# A minibinder against a TonB C-terminal domain

The target was a TonB C-terminal domain-containing protein from Weeksellaceae.

Target sequence: MKKIYPLLFVFLGLFVSAQETPVKTDSIYTMVEENAEFPGGIIEFRKAITNGFDASKIRGSGSLSCEATFVIDREGKISDIQYTGNASLGKEIVRTLSTIKTRWRPAKINGEPVKFMFRFPITMNFQ

Starting binder: EEESLEELEEYLYKQNPEFADFSFVLFPGGSFLVFPPMNNDPDDEDEEEIVKKFIEEIKKYLQ

This is the structural model for those sequences.
């Protein structure tokens, strides 16, 4: 006597289809499995910014804000540095970031290095 | 100088424990730079408000 189990076949097909999303190496991600990391972590990154930052170039009063964005590529290099907000502060942050040649650990998805974009907000308050 | 900075950090933490994740740099003459936690959520409207509060607490302390 022949017996058929079509439900089992359908279940297997759905399971396999759910795992077919490959990593796109040309894409820039904002959510990853392993974050990009500066050697020594965020504290060392902020120290590198502070050491390069020239506060005497900033013109303004009160509080000035900007947001830098930059990409850590698959080799751990900073690229695509941009800013929005206060131009005096933003231009100096962009300059400072461009002087940091330290390689990051790149971000990863499924063990594969990917490009990752950071948001780096910053505010300067004048006396 | 360094003890003064630690006292400010402790003061800030007492005001709001979330301030522990902030960093700042004081310059000669009283200007300062603030680094909020790096957050990749651009729609976080609470970020702007907590940054303002952080700045105001530093101003109060330095007064």
């Amino acid at each position: 006597m022949k017996k058929i189990y079509p439900l089992l076949f359908v279940f297997l097909g759905l399971f396999v289809s759910a795992q077919e999303t490959p990593v796109k190496t040309d894409s820039i991600y904002t959510m990853v499995e392993e974050n990009a990391e500066f050697p020594g972590g965020i504290i060392e990154f902020r120290k590198a910014i502070t050491n390069g930052f020239d506060a005497s170039k900033i013109r303004g009063s009160g509080s000035l804000s900007c947001e830098a964005t930059f990409v850590i590529d698959r080799e751990g290099k900073i690229s695509d540095i941009q800013y929005t907000g206060n131009a005096s502060l933003g231009k100096e942050i962009v300059r400072t970031l461009s002087t940091i040649k330290t390689r990051w650990r790149p971000a990863k998805i499924n063990g594969e290095p990917v490009k990752f974009m950071f948001r780096f907000p910053i505010t300067m308050n004048f006396q | 100088e360094e003890e003064s900075l630690e006292e400010l950090e402790e003061y800030l933490y007492k005001q709001n424990p979330e301030f522990a994740d902030f960093s700042f740099v004081l310059f000669p003459g009283g200007s300062f730079l603030v680094f909020p936690p790096m957050n990749n959520d651009p729609d976080d409207e609470d970020e702007e408000e907590i940054v303002k509060k952080f700045i105001e607490e530093i101003k109060k302390y330095l007064q």

All structures and effects on binding described here were predicted by computer, not measured in experiments.

## The paired strand and the loop after it

The first step, F27G/V34A/P36M, was computed to be unfavorable relative to the starting binder. On the binder's first strand, F27 had covered target F53, A55 and M124, a nonpolar patch that glycine could not reach. Binder A34 kept the second strand's backbone hydrogen bond to target T123, and M36 still lay against target P121. The lost ring was a plausible cause, though not an isolated one.

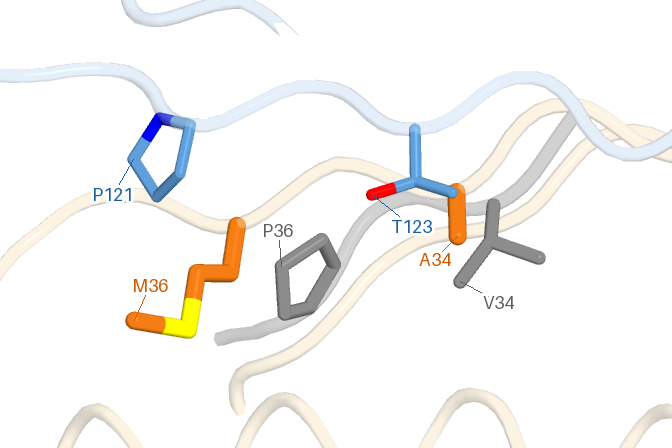
P36M and V34A beside target P121 and T123, with old side chains in gray, new ones in orange and target residues in blue. Each close-up shows one of several predicted models, with close polar atoms joined by dashes; the discussion ignores those that don't recur across predictions.

F35R/E47F came out strongly unfavorable, and the binder could not be placed reliably. Binder F35 had rested against target R46, I49, F120 and I122, while E47, on the binder's second helix, formed a salt bridge with target R119. Putting a charge on a largely nonpolar surface while removing a charge pair probably hurt at both sites.

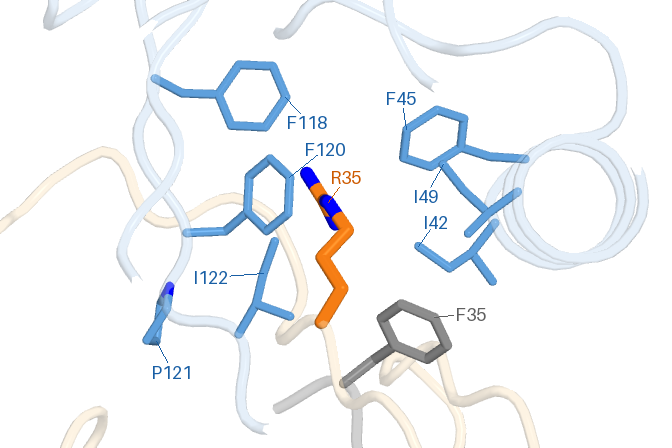
F35R among target F45, I49, F120 and I122.

F32L/F35I/E47K was computed to be unfavorable. Binder L32 kept the backbone bond to target N125 but lost the packing there. Isoleucine at 35 still met target I49, F120 and I122 but no longer R46, and lysine at 47 gave up the salt bridge. Any of these losses could have contributed.

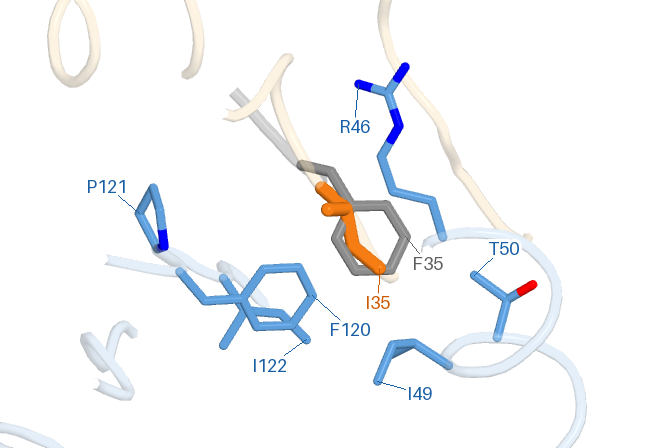
F35I with target R46, I49, F120 and I122.

M38L/N39D, in the loop after the second strand, was computed to be favorable and became the running best. Like methionine, binder L38 sat against target F45, F118 and F120, but it traded I42 for W104. Binder D39 made a backbone-to-backbone hydrogen bond with target R119, and neighboring N40 settled against target T30 and M117. A branched hydrophobe may have suited this aromatic cluster, although the two changes were not separated.

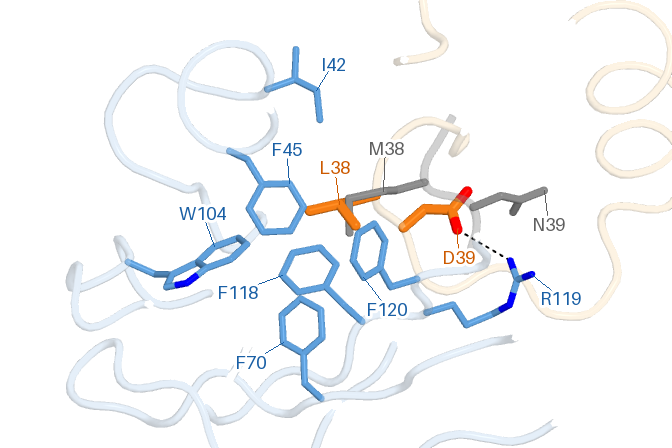
M38L and N39D near target F45, W104, F118, R119 and F120.

## The strands and the target helix

With L38 and D39 carried forward, S31H/F32W/F35Y was computed to be highly unfavorable, leaving no dependable model of the complex. Binder S31 had grazed the target's C-terminal residues, F32 had paired with target N125, and F35 had contacted target F45, R46 and F120. Larger side chains might have crowded the paired strand, but the culprit was unclear.

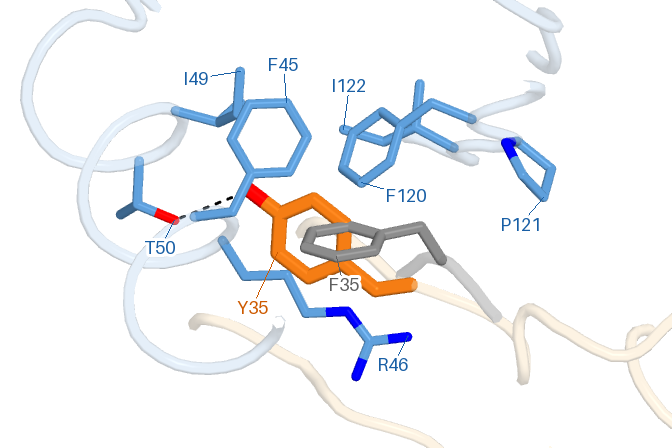
F35Y with target R46, I49, T50 and F120.

F27L/F35Y was computed to be about neutral and was not kept. The binder's tyrosine hydrogen-bonded to target T50 and the backbone of R46, while its ring lay against R46, I49, F120 and I122. The smaller binder L27 held target M124 but let go of F53 and A55, so gains and losses may have cancelled. Tyrosine alone thus seemed unlikely to explain the previous step.

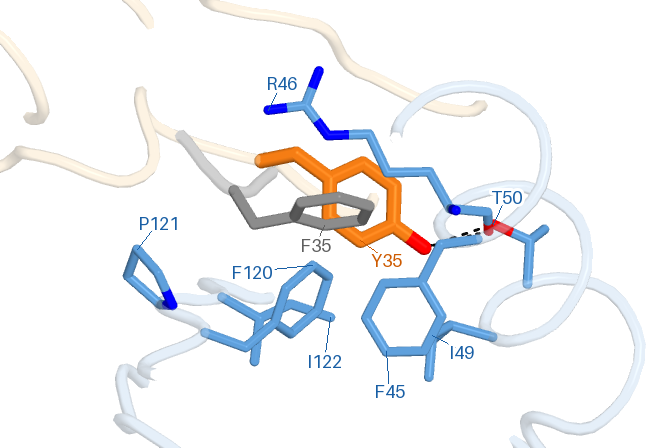
F35Y beside target R46, T50, F120 and I122.

For E9K/L33W/K59V the prediction was strongly unfavorable, with the binder's position uncertain. Binder L33 had nestled against target F53, I122 and M124, where tryptophan may have been too large. E9K also reversed a charge that had paired with target R46, and K59V shortened a side chain that had reached target N125.

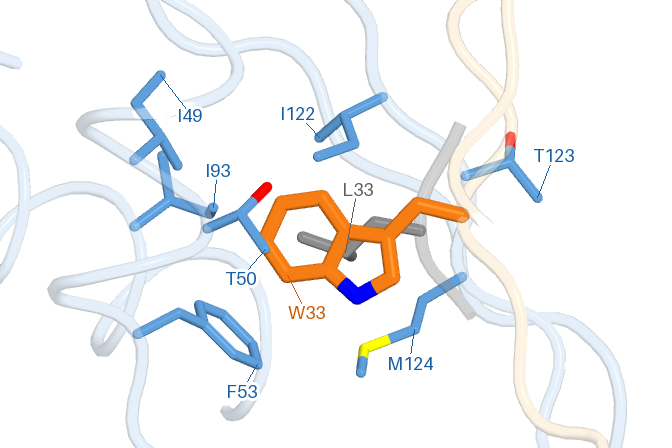
L33W among target I49, F53, I122 and M124.

E9W/F27L/F35K was also computed to be strongly unfavorable and gave no trustworthy placement. It removed the acidic partner of target R46 and replaced the ring beside that arginine with a lysine. Charge repulsion and the cost of burying an amine near target F45 and F120 were reasonable suspects.

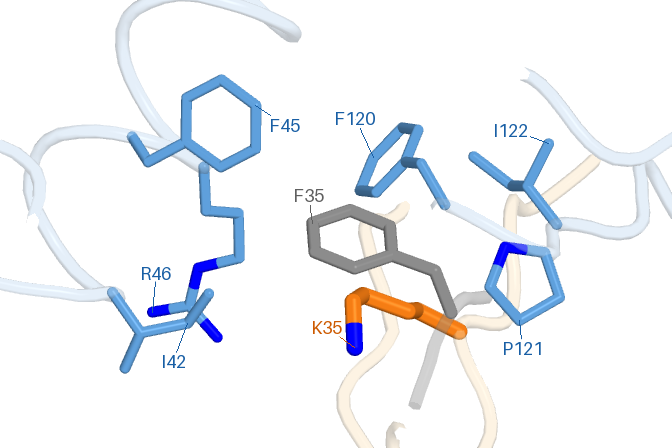
F35K near target F45, R46 and F120.

## The loop and the strand pairing

L38S/E47D was unfavorable in the calculation. Binder S38 found a hydrogen bond to the backbone of target R119 but abandoned F45, W104, F118 and F120. Aspartate at 47, a methylene shorter than glutamate, lost the salt bridge to target R119. The new polar contact apparently did not repay these losses.

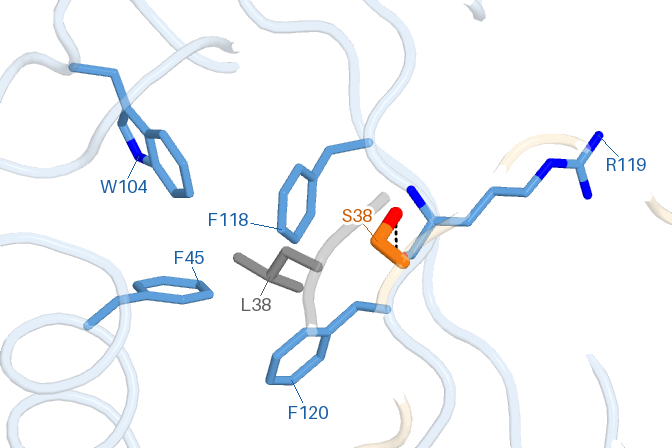
L38S with target F45, W104, F118, R119 and F120.

V34M/D41L was computed to be unfavorable by a wide margin. Binder M34 kept its backbone bond to target T123 and added side-chain contact. In the loop, however, binder positions 41 and 39 both lost their backbone bonds to target R119. Replacing an aspartate with a hydrophobe may have unsettled the loop, though the contacts did not fully explain so large an effect.

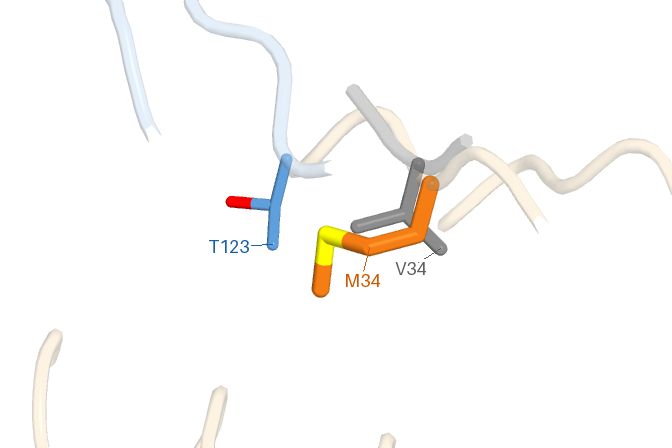
V34M next to target T123.

## The hydrophobic face and its edges

V25G/D46K made essentially no computed difference, and the running best stood. Glycine gave up most of binder V25's contact with target T50, while binder D21 and S23 gained hydrogen bonds to target R46, perhaps in compensation. Binder position 46 had no stable contact with either charge.

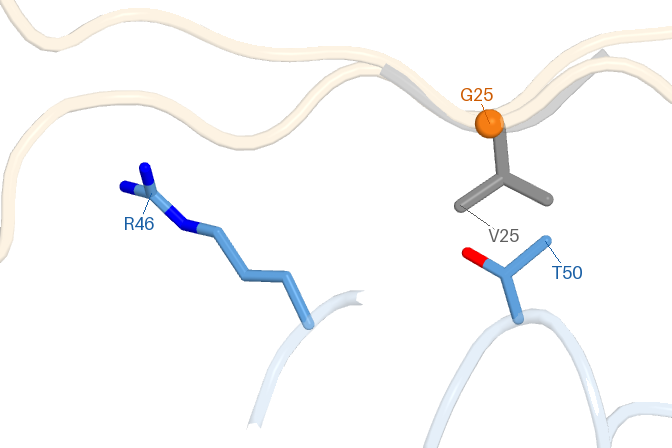
V25G beside target R46 and T50.

A strongly unfavorable prediction followed L33E/V34S, with no reliable docking. A carboxylate replaced the leucine that had faced target F53, I122 and M124, and would probably have been costly to bury. Serine also favors a strand less than valine does, which could have weakened the pairing with target T123.

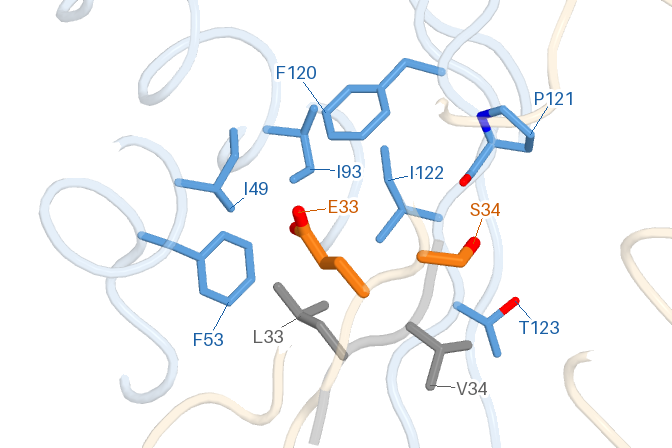
L33E and V34S laid onto the earlier design's pose, near target I49, F53, I122 and T123.

S23G/F35K was computed to be very unfavorable, and again the complex was poorly defined. Binder S23 had only brushed target I42 and R46, so suspicion fell mainly on exchanging the ring at 35 for a charge, although glycine might also have loosened the first strand.

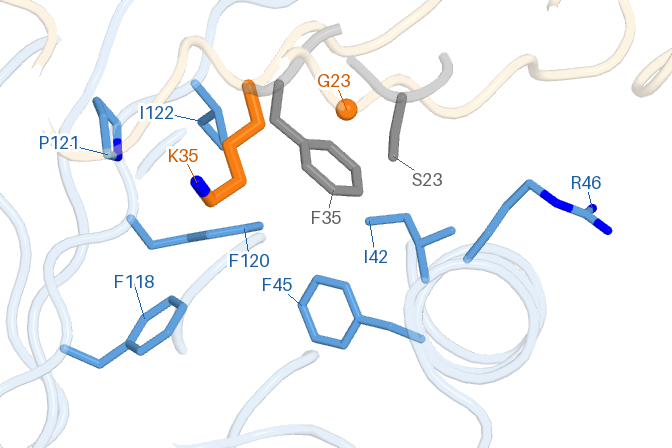
F35K and S23G with target I42, F45, R46 and F120.

F27L/L38G came out strongly unfavorable. Glycine left no side chain to meet target F45, W104, F118 and F120, and binder N40 lost its hydrogen bond to the backbone of target M117. Binder L27 only skimmed target A55 and M124. Since F27L had been tolerated alongside F35Y, the vacated aromatic cluster was the likelier cause.

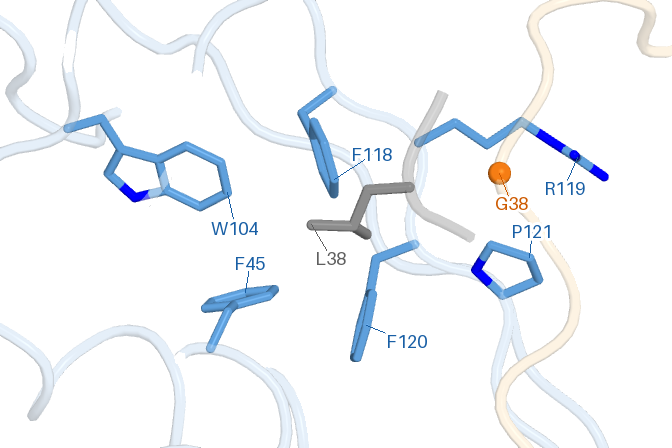
L38G near target F45, W104, F118 and F120.

The computed effect of F35L/P42I/E47D was also large and unfavorable. Binder L35 touched F120 and I122 on the target strand but no longer F45 or R46. Meanwhile, target R119 lost both its contact with the binder's proline and its salt bridge, so the damage could have come from either region.

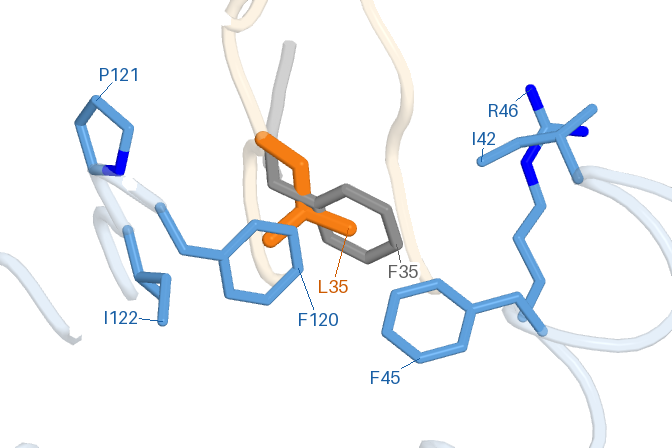
F35L among target F45, R46, F120 and I122.

G30S/F32Y/V34Y was computed to be highly unfavorable and yielded no credible binding geometry. These positions ran along the binder strand facing target T123, N125 and Q127. Added bulk, or the loss of glycine's backbone freedom, may have disturbed the pairing, but there were no reliable contacts to confirm it.

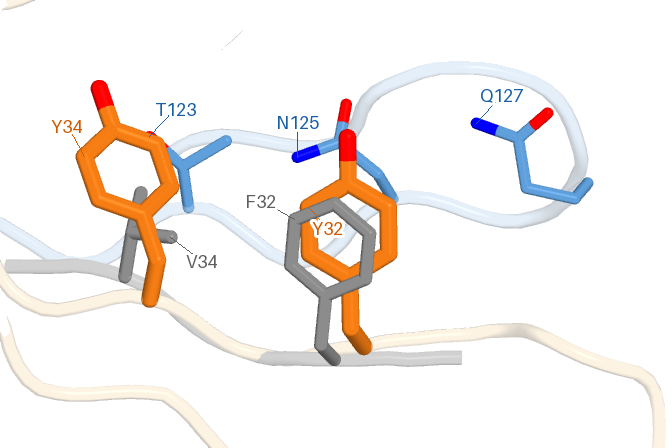
F32Y and V34Y alongside target T123, N125 and Q127.

V25G/F27L/F35Y was computed to be favorable and became the running best. Binder Y35 lay against target R46, I49, F120 and I122, hydrogen-bonding to the T50 side chain and the backbones of R46 and T50. Binder L27 reached target F53 as well as M124, and binder D21 and S23 bonded to target R46.

Only V25G distinguished this design from the neutral F27L/F35Y, yet it had brought no gain alongside D46K. The benefit therefore seemed to depend on the combination, perhaps because removing the valine beside target T50 let the tyrosine and leucine seat better.

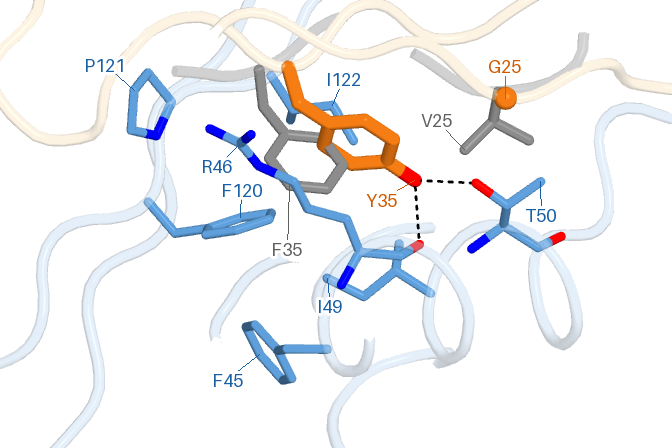
F35Y and V25G with target R46, I49, T50, F120 and I122.

On that background, F32I/V51L was computed to be roughly neutral and was not adopted. Binder I32 preserved both the backbone bond and the packing with target N125, suggesting that a ring was unnecessary there. Binder position 51 stayed at the fringe of target T123.

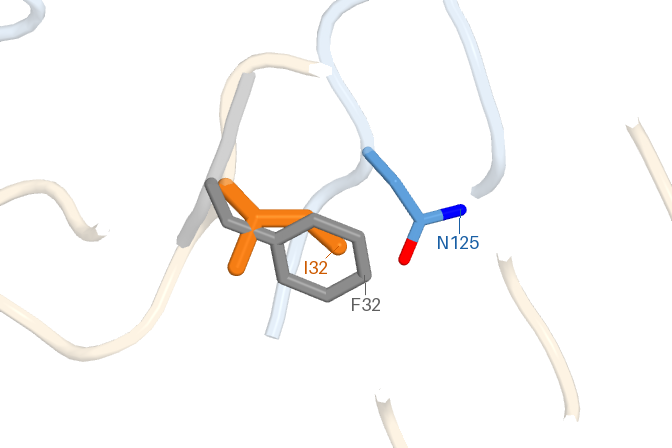
F32I next to target N125.

## The whole interface

The best design overall carried V25G/F27L/F35Y/M38L/N39D. It was computed to be far more favorable than the start, with a confidently predicted interface.

Final binder: EEESLEELEEYLYKQNPEFADFSFGLLPGGSFLVYPPLDNDPDDEDEEEIVKKFIEEIKKYLQ

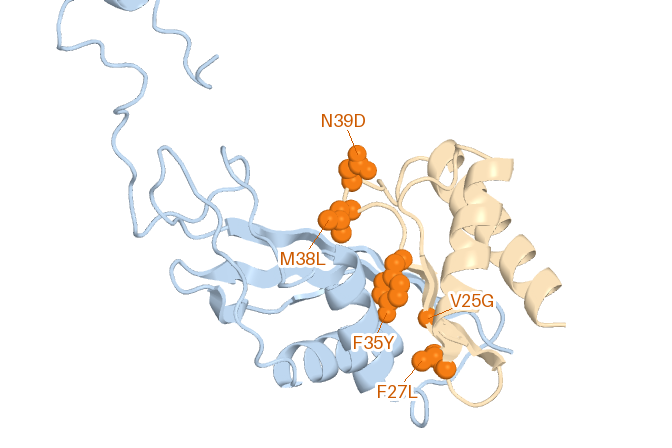
The final complex, with the target in pale blue, the binder in pale orange and side chains that differ from the start as orange spheres.

The predictions favored a binder strand paired through the backbones of positions 32 and 34 with target N125 and T123, supported by uncharged anchors. Leucines at binder 27 and 33 covered the patch around target F53 and M124, and a leucine at 38 met target F118 and F120. Binder position 35 did best with an aromatic ring between the target's helix and strand, especially a tyrosine bonding to target T50 when accompanied by G25 and L27. Polar groups at binder 21 and 23 engaged target R46.

The predictions disfavored designs with a charge at binder 33 or 35, an aliphatic residue at 35, tryptophan at 33, glycine at 27, a tiny side chain at 38, or several enlargements along the paired strand. Every design that replaced binder E47 also fared worse, although its salt bridge to target R119 was not among the final model's main contacts. Because these changes all came in groups, each warning applied more firmly to the combination than to any single residue.